Fitting a nanobody to a strand edge on a bacterial nucleotidyltransferase

The exposed edge of a beta strand offers backbone hydrogen bonds, but water can satisfy those too. A binder has to align its own backbone with the edge while fitting side chains against the greasy and polar groups around it. That was the problem posed by this site on a bacterial nucleotidyltransferase family protein.

The target sequence: MLNQQLILPHKKINSFCQKWNVVEFALFGSVLRSDFNQSSDVDVLVTFAPDSQTSLFDLAQMQIELQEIFSRPVDLVEKSSLKNPYRKSEIIESALIVFQSENQL

The starting binder, a 113-residue nanobody: EVQLVESGGGVVQPGGSLRLSCVASRIIPNSKHMAWYRQTPGNQRDWLATIINEDLKVYADSVKGRFTVSRDNAKNTVYLQMNSLRPEDTALYYCRDDRRSYWGQGTLVTVSS

Computed backbone of the complex, before any changes:
């Protein structure tokens, strides 16, 4: 029973999402657990618009930018790249959504 | 069909406090991520805070130290305690189960001298 508060740089996250055409930005993994701390990596799940043409170079640059935004290592995962259906379902169902385009309504 | 009703808004001076309530029409399971948003005219709704179960609370940095999210499962209610209010906090405030597309009518908060 541990009360945990997590503060997110939401303005920087929103700007990042607009720049890269991210329609959903979520956190998963250790950020959702009570043992998350300042040395923990940040696991980020992004979803792009259906007709996005994001390259591997773009993903590498995005990870660099996120590491600056969070001031720590970031593990960037694209939702469409998840292959294992059990891991994919587990991640999606528990992920903390912090940005979502209203066009998804 | 689940409905969420926001209340507790009003007019308050800068530096003041308000507590918003979000009452669900049905029991909210502890596993639900309940979140608060706000909207100013001409802008998209902006995420403020999420509570996951009773223990994990996540905040946007714009409200750090001023806003507190909590839940009372016995009352089927999620709260947003807002302290040290500023004119830029003037907005329509919404709560939502972040896995659902339902939006309520919201509750208006006006911070003005």
């Amino acid at each position: 029973m541990l009360n945990q508060q997590l503060i997110l740089p939401h303005k920087k996250i929103n700007s990042f999402c607009q720049k890269w055409n991210v329609v959903e930005f979520a956190l998963f993994g250790s950020v959702l657990r009570s043992d998350f701390n300042q040395s923990s990596d940040v696991d980020v799940l992004v979803t792009f618009a259906p007709d996005s043409q994001t390259s591997l170079f773009d993903l590498a640059q995005m990870q660099i930018e996120l590491q600056e935004i969070f001031s720590r290592p970031v593990d960037l995962v694209e939702k469409s790249s998840l292959k294992n259906p059990y891991r994919k379902s587990e991640i999606i169902e528990s992920a903390l959504i912090v940005f979502q385009s209203e066009n998804q309504l | 069909e689940v409905q969420l009703v926001e209340s507790g808004g009003g007019v308050v001076q800068p530096g003041g406090s308000l507590r918003l309530s979000c009452v669900a029409s049905r029991i909210i399971p502890n596993s639900k991520h309940m979140a608060w948003y706000r909207q100013t005219p001409g802008n998209q709704r902006d995420w403020l805070a999420t509570i996951i179960n009773e223990d994990l609370k996540v905040y946007a940095d714009s409200v750090k130290g001023r806003f507190t999210v909590s839940r009372d499962n016995a009352k089927n209610t999620v709260y947003l305690q807002m302290n040290s209010l500023r004119p830029e906090d003037t907005a329509l405030y919404y709560c939502r189960d972040d896995r659902r597309s339902y939006w309520g009518q919201g509750t208006l908060v006006t911070v003005s001298s």

All structures and binding changes here were computed by a predictive model, and none was measured. Numbering runs sequentially along each chain, without an antibody scheme.

At the start, the binder's CDR2 loop paired with the target strand from Q4 to L8. Its framework lay against target H10, V98 and E102, and CDR3 reached toward target E93 and Q100. Each step altered the incumbent, the best binder so far.

Step 1 evaluated Y59R with S101F, and the predicted effect on binding was strongly unfavorable. Binder Y59, in CDR2, had rested against target Q5 and I7 while its backbone paired with L6 and L8. Binder S101, in CDR3, had no steady contact. The variant could not be placed confidently, and neither substitution could be blamed alone.

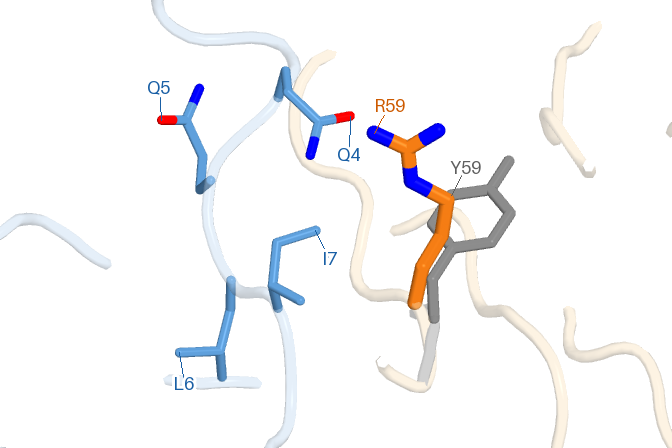
Y59R beside target Q4 to I7, with the old side chain gray, the new one orange and target residues blue. Here and below, any dashes link polar atoms that lie close in one sampled model; the text follows the consensus of the predictions, so the two can differ.

The computed verdict on step 2, D98R in CDR3, was greatly reduced binding. The aspartate had only grazed target I97, and arginine left the pose uncertain. A long, positively charged side chain may have been hard to accommodate there.

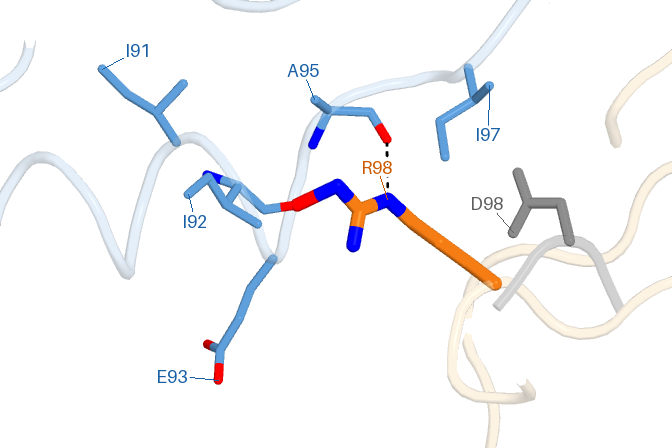
D98R with target I91, I92, E93, A95 and I97.

What L56A did to predicted binding in step 3 was reduce it sharply. This CDR2 leucine had leaned on target Q4 and L32. No dependable complex emerged with alanine, whose methyl group was probably too small to cover that surface.

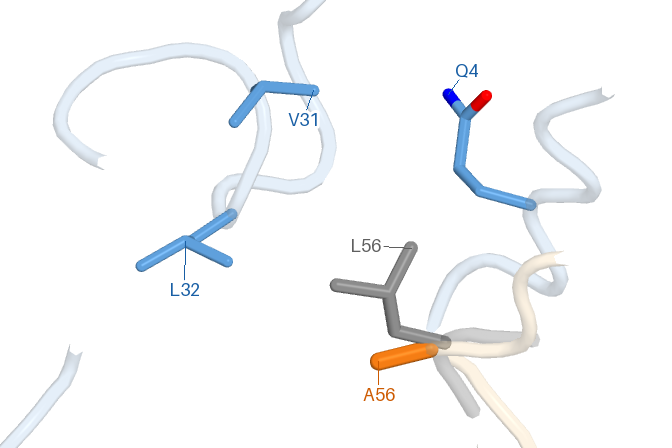
L56A, laid onto the earlier pose, with target Q4, V31 and L32.

In step 4, E54R with Y59H performed far worse than the incumbent in the model. Binder E54, in CDR2, had scarcely reached target N3, whereas Y59 sat in the paired strand. That made the histidine the likelier culprit, but no reliable pose was available to check.

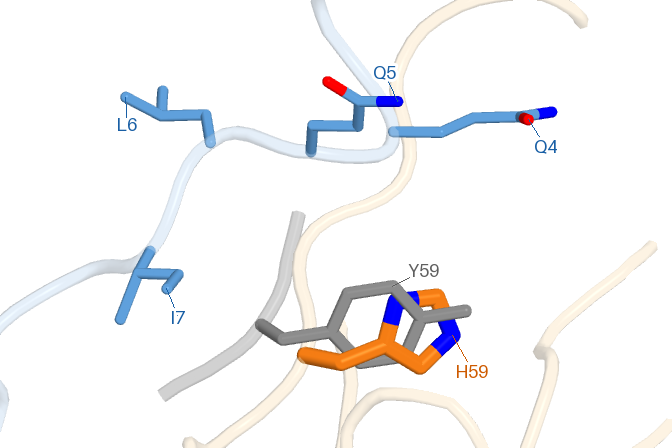
Y59H with target Q4, Q5, L6 and I7.

Step 5 tested L56I with R96Q, and the computed call was strongly unfavorable. It reshaped the side chain against target Q4 and L32 and shortened the CDR3 residue that had hydrogen-bonded to target Q100. Either could have unsettled the complex, which the model could no longer place.

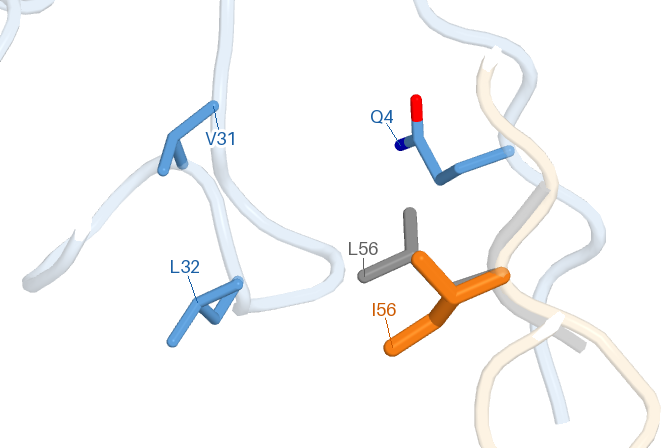
L56I, laid onto the earlier pose, with target Q4, V31 and L32.

For H33Y in step 6, the predicted verdict was reduced binding. The CDR1 histidine had lain against target S94, at the end of a helix. Tyrosine may have been too large for the spot, though its pose was too doubtful to tell.

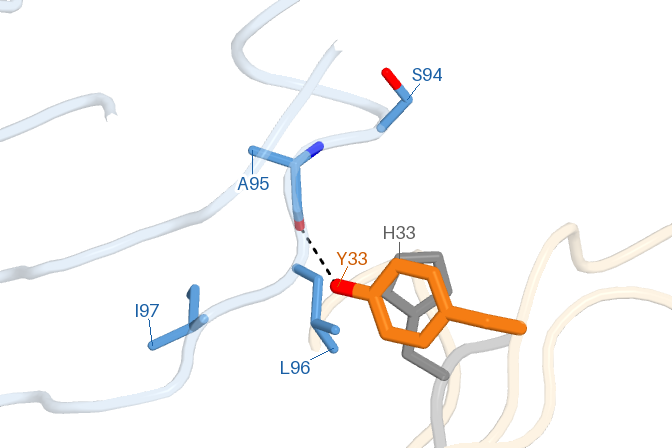
H33Y with target S94, A95, L96 and I97.

In step 7, T50H with L56R cut modelled binding steeply. Binder T50, in CDR2, had touched target L96, and binder L56 had covered target Q4 and L32. No clear arrangement resulted. Both substitutions put larger polar groups beside leucines, a plausible cost that could not be divided between them.

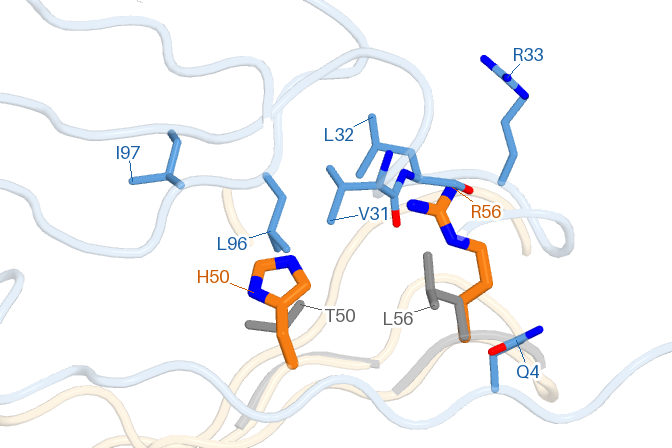
T50H and L56R, laid onto the earlier pose, with target Q4, V31, L32, R33, L96 and I97.

V58F, step 8, was predicted to perform far worse than the incumbent. The CDR2 valine had nestled among target L6, L8 and L96. Phenylalanine is also hydrophobic, but it gave no trustworthy pose, suggesting that this cluster lacked room for a ring.

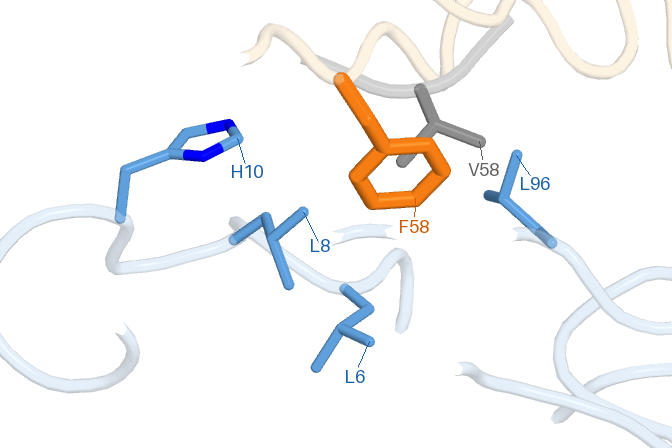
V58F with target L6, L8, H10 and L96.

Step 9 evaluated D98Q, and the predicted call was favorable. Where aspartate had brushed target I97, glutamine hydrogen-bonded to the backbone of A95 and I97 and lay against L96 and I97. Its neutral amide can both donate and accept hydrogen bonds, which probably suited this backbone better than the charged ends of aspartate or arginine. This variant became the incumbent.

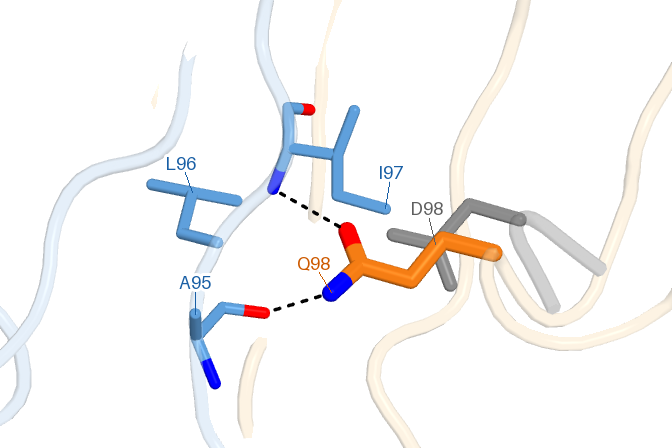
D98Q with target A95, L96 and I97.

The modelled verdict on K57R in step 10 was improved binding. The CDR2 lysine had paired with target Q4 and L6 through its backbone. Arginine preserved that pairing and added a hydrogen bond to target N3, a possible source of the gain. It was carried forward.

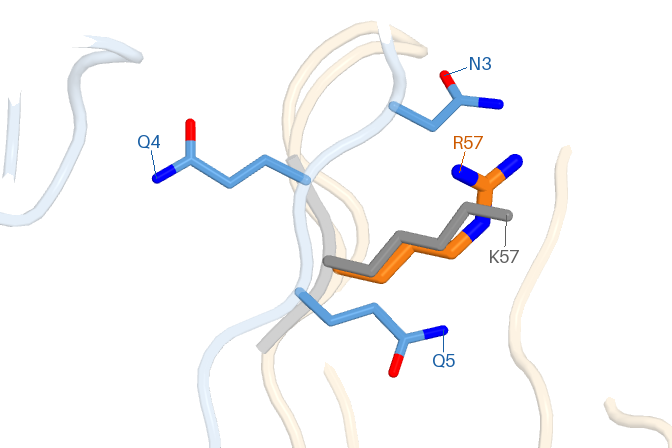
K57R with target N3, Q4 and Q5.

In step 11, I52L did essentially nothing to predicted binding. The CDR2 isoleucine had touched target L96, and leucine reached L32 as well, while binder R99 gained a hydrogen bond to the backbone of target I92. These additions brought no clear benefit, and the incumbent stayed.

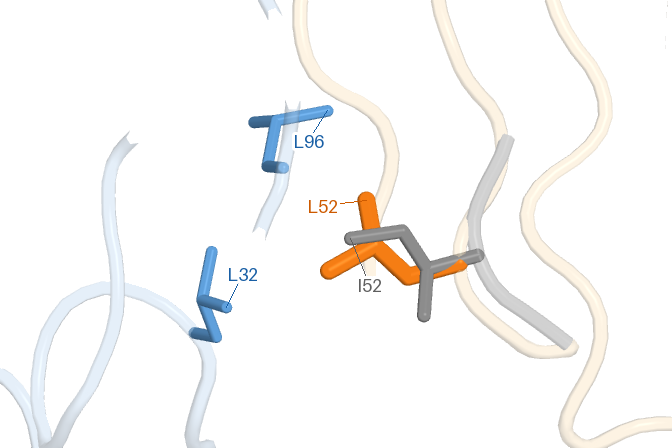
I52L with target L32 and L96.

Step 12, D55P with Y59W, fared far worse than the incumbent in the prediction. Tryptophan retained the tyrosine's contacts. Proline, which has no backbone NH, lost the CDR2 aspartate's backbone bond to target Q4 and rested on M1 instead. Binder H33 also left target S94. A frayed strand pairing was one possible cause, but the tryptophan could not be cleared.

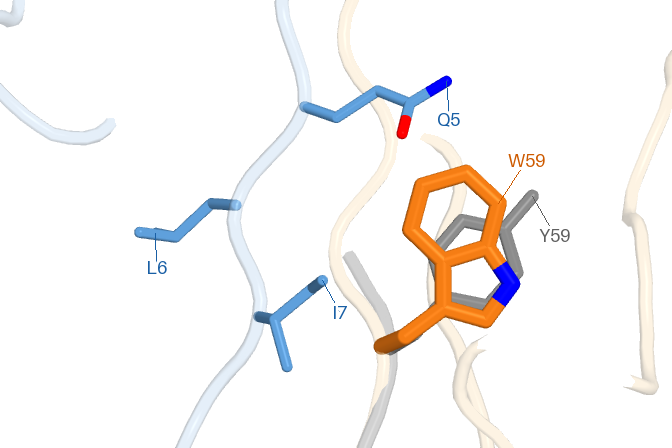
Y59W with target Q5, L6 and I7.

Step 13 assessed Y59D, and the computed call was strongly unfavorable. Aspartate kept the backbone pairing and hydrogen-bonded to target Q5, but gave up the ring's packing on Q5 and I7. Despite new contacts at binder H33 and Q44, binder D46, I52 and D55 lost their links to target N14, L96 and Q4, respectively. A small charged group seemed a poor cover for target I7.

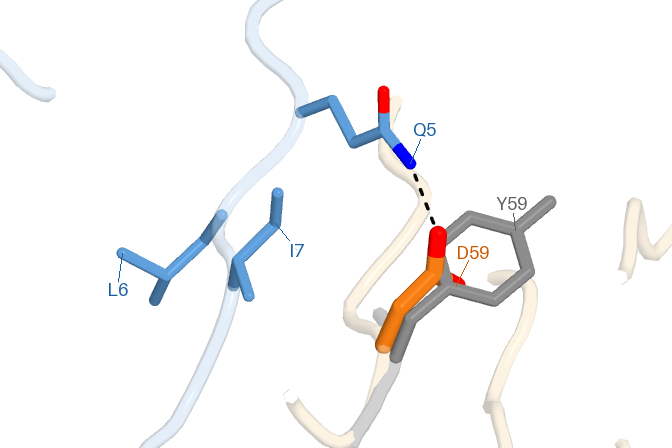
Y59D with target Q5, L6 and I7.

The predicted verdict on Y59V in step 14 was reduced binding. Valine touched target Q5 and I7 and paired with L6 and L8, just as tyrosine had, so the contacts did not explain the drop. Perhaps it buried less surface.

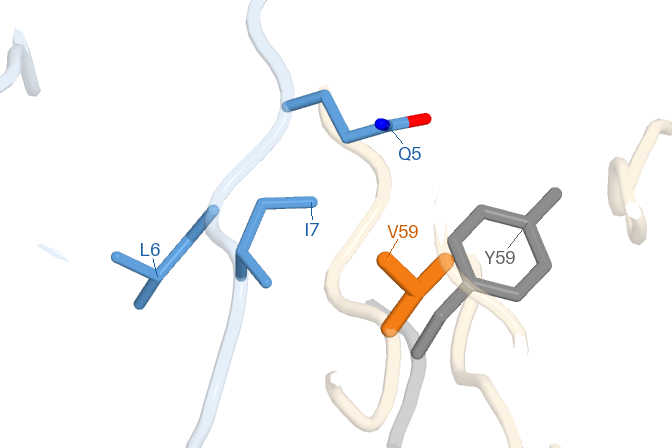
Y59V with target Q5, L6 and I7.

In step 15, D55E left computed binding about where it was. The backbone bond to target Q4 gave way to glancing contact with M1 and Q4. Binder R99 gained its bond to target I92, and binder Q98 slipped off target L96. The Q4 bond thus looked dispensable, weakening the fraying explanation for step 12. The incumbent stayed.

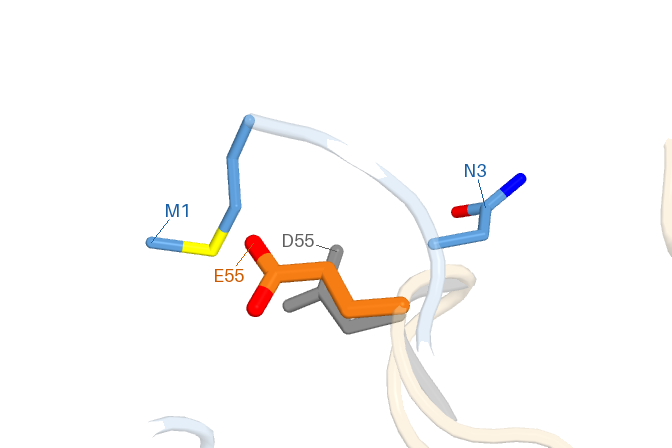
D55E with target M1 and N3.

E54R alone, step 16, was predicted to perform on par with the incumbent and was not kept. Arginine skimmed target N3 as glutamate had, while binder Q44 gained a bond to the backbone of target E102. Tolerance of this charge reversal pointed further toward Y59H in step 4, although the incumbent had since changed.

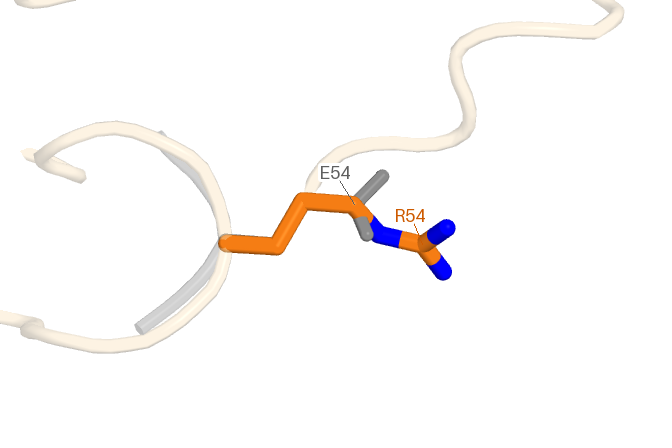
E54R, with no target residue near enough to draw.

Step 17 evaluated I52L with E54N, and the predicted call was favorable. Leucine again bridged target L32 and L96, and asparagine traded the faint N3 contact for a hydrogen bond to the backbone of L32. Binder H33 lost its packing on target S94, and binder D55 its bond to target Q4. Since I52L alone had been neutral, the gain probably came from the asparagine or from the two acting together. Both entered the incumbent.

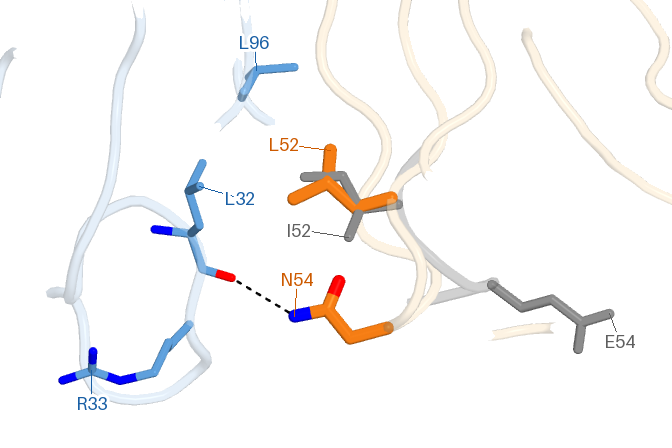
I52L and E54N with target L32, R33 and L96.

For Y59K in step 18, the computed verdict was reduced binding. Lysine kept the backbone pairing and the contact with target I7, but replaced packing on Q5 with a hydrogen bond. Its flexible chain apparently could not match the tyrosine's broad face.

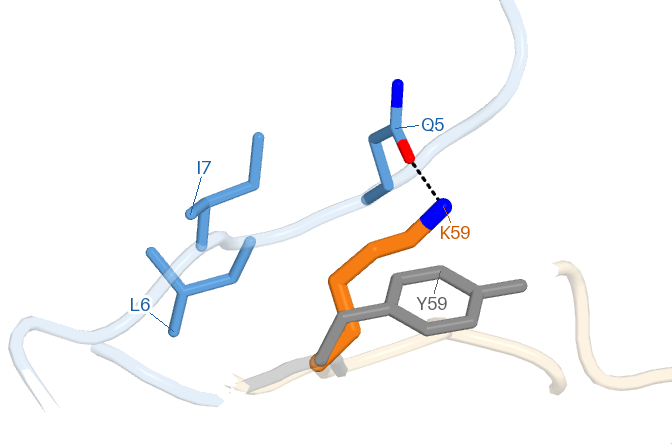
Y59K with target Q5, L6 and I7.

In step 19, R57H made little difference to predicted binding and was not adopted. By then the arginine showed only its backbone pairing with target L6. Histidine paired with both Q4 and L6. The earlier N3 bond was therefore no fixed feature, and this position seemed to work mostly through its backbone.

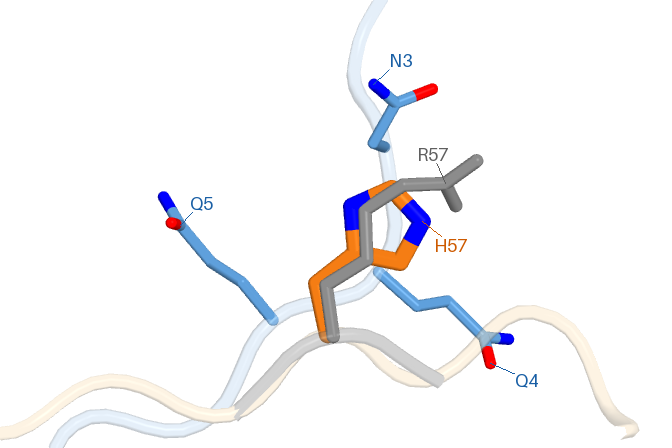
R57H with target N3, Q4 and Q5.

The best design overall came from step 17 and carried I52L, E54N, K57R and D98Q. Its interface was modelled with confidence, and its predicted binding was far better than the start's.

The final sequence: EVQLVESGGGVVQPGGSLRLSCVASRIIPNSKHMAWYRQTPGNQRDWLATILNNDLRVYADSVKGRFTVSRDNAKNTVYLQMNSLRPEDTALYYCRDQRRSYWGQGTLVTVSS

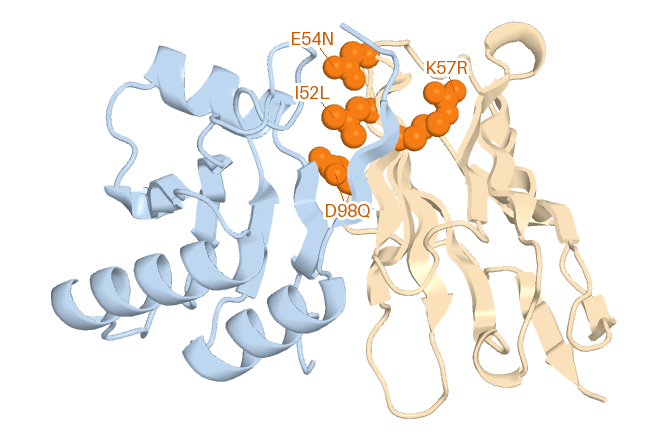
The final complex, with the target pale blue, the binder pale orange and side chains that differ from the start as orange spheres.

For this target, the predictions favored a binder paired with the L6 to L8 backbone through positions 57, 59 and 61. Position 57 accepted arginine or histidine, while 59 did best with tyrosine against target Q5 and I7. They favored aliphatic side chains sized for the target's leucines: valine at 58, leucine at 56, and leucine or isoleucine at 52. They also favored neutral amides that reached target backbone, glutamine at 98 and, alongside L52, asparagine at 54. Binder W47 against target L8, H10 and V98, and the salt bridge from binder R45 to target E102, appeared in both the starting and final models but were never varied. The changes to avoid, by these predictions, were replacing the tyrosine at 59, shrinking 56, putting a larger ring at 33 or any bulk like phenylalanine at 58, and placing arginine at 98.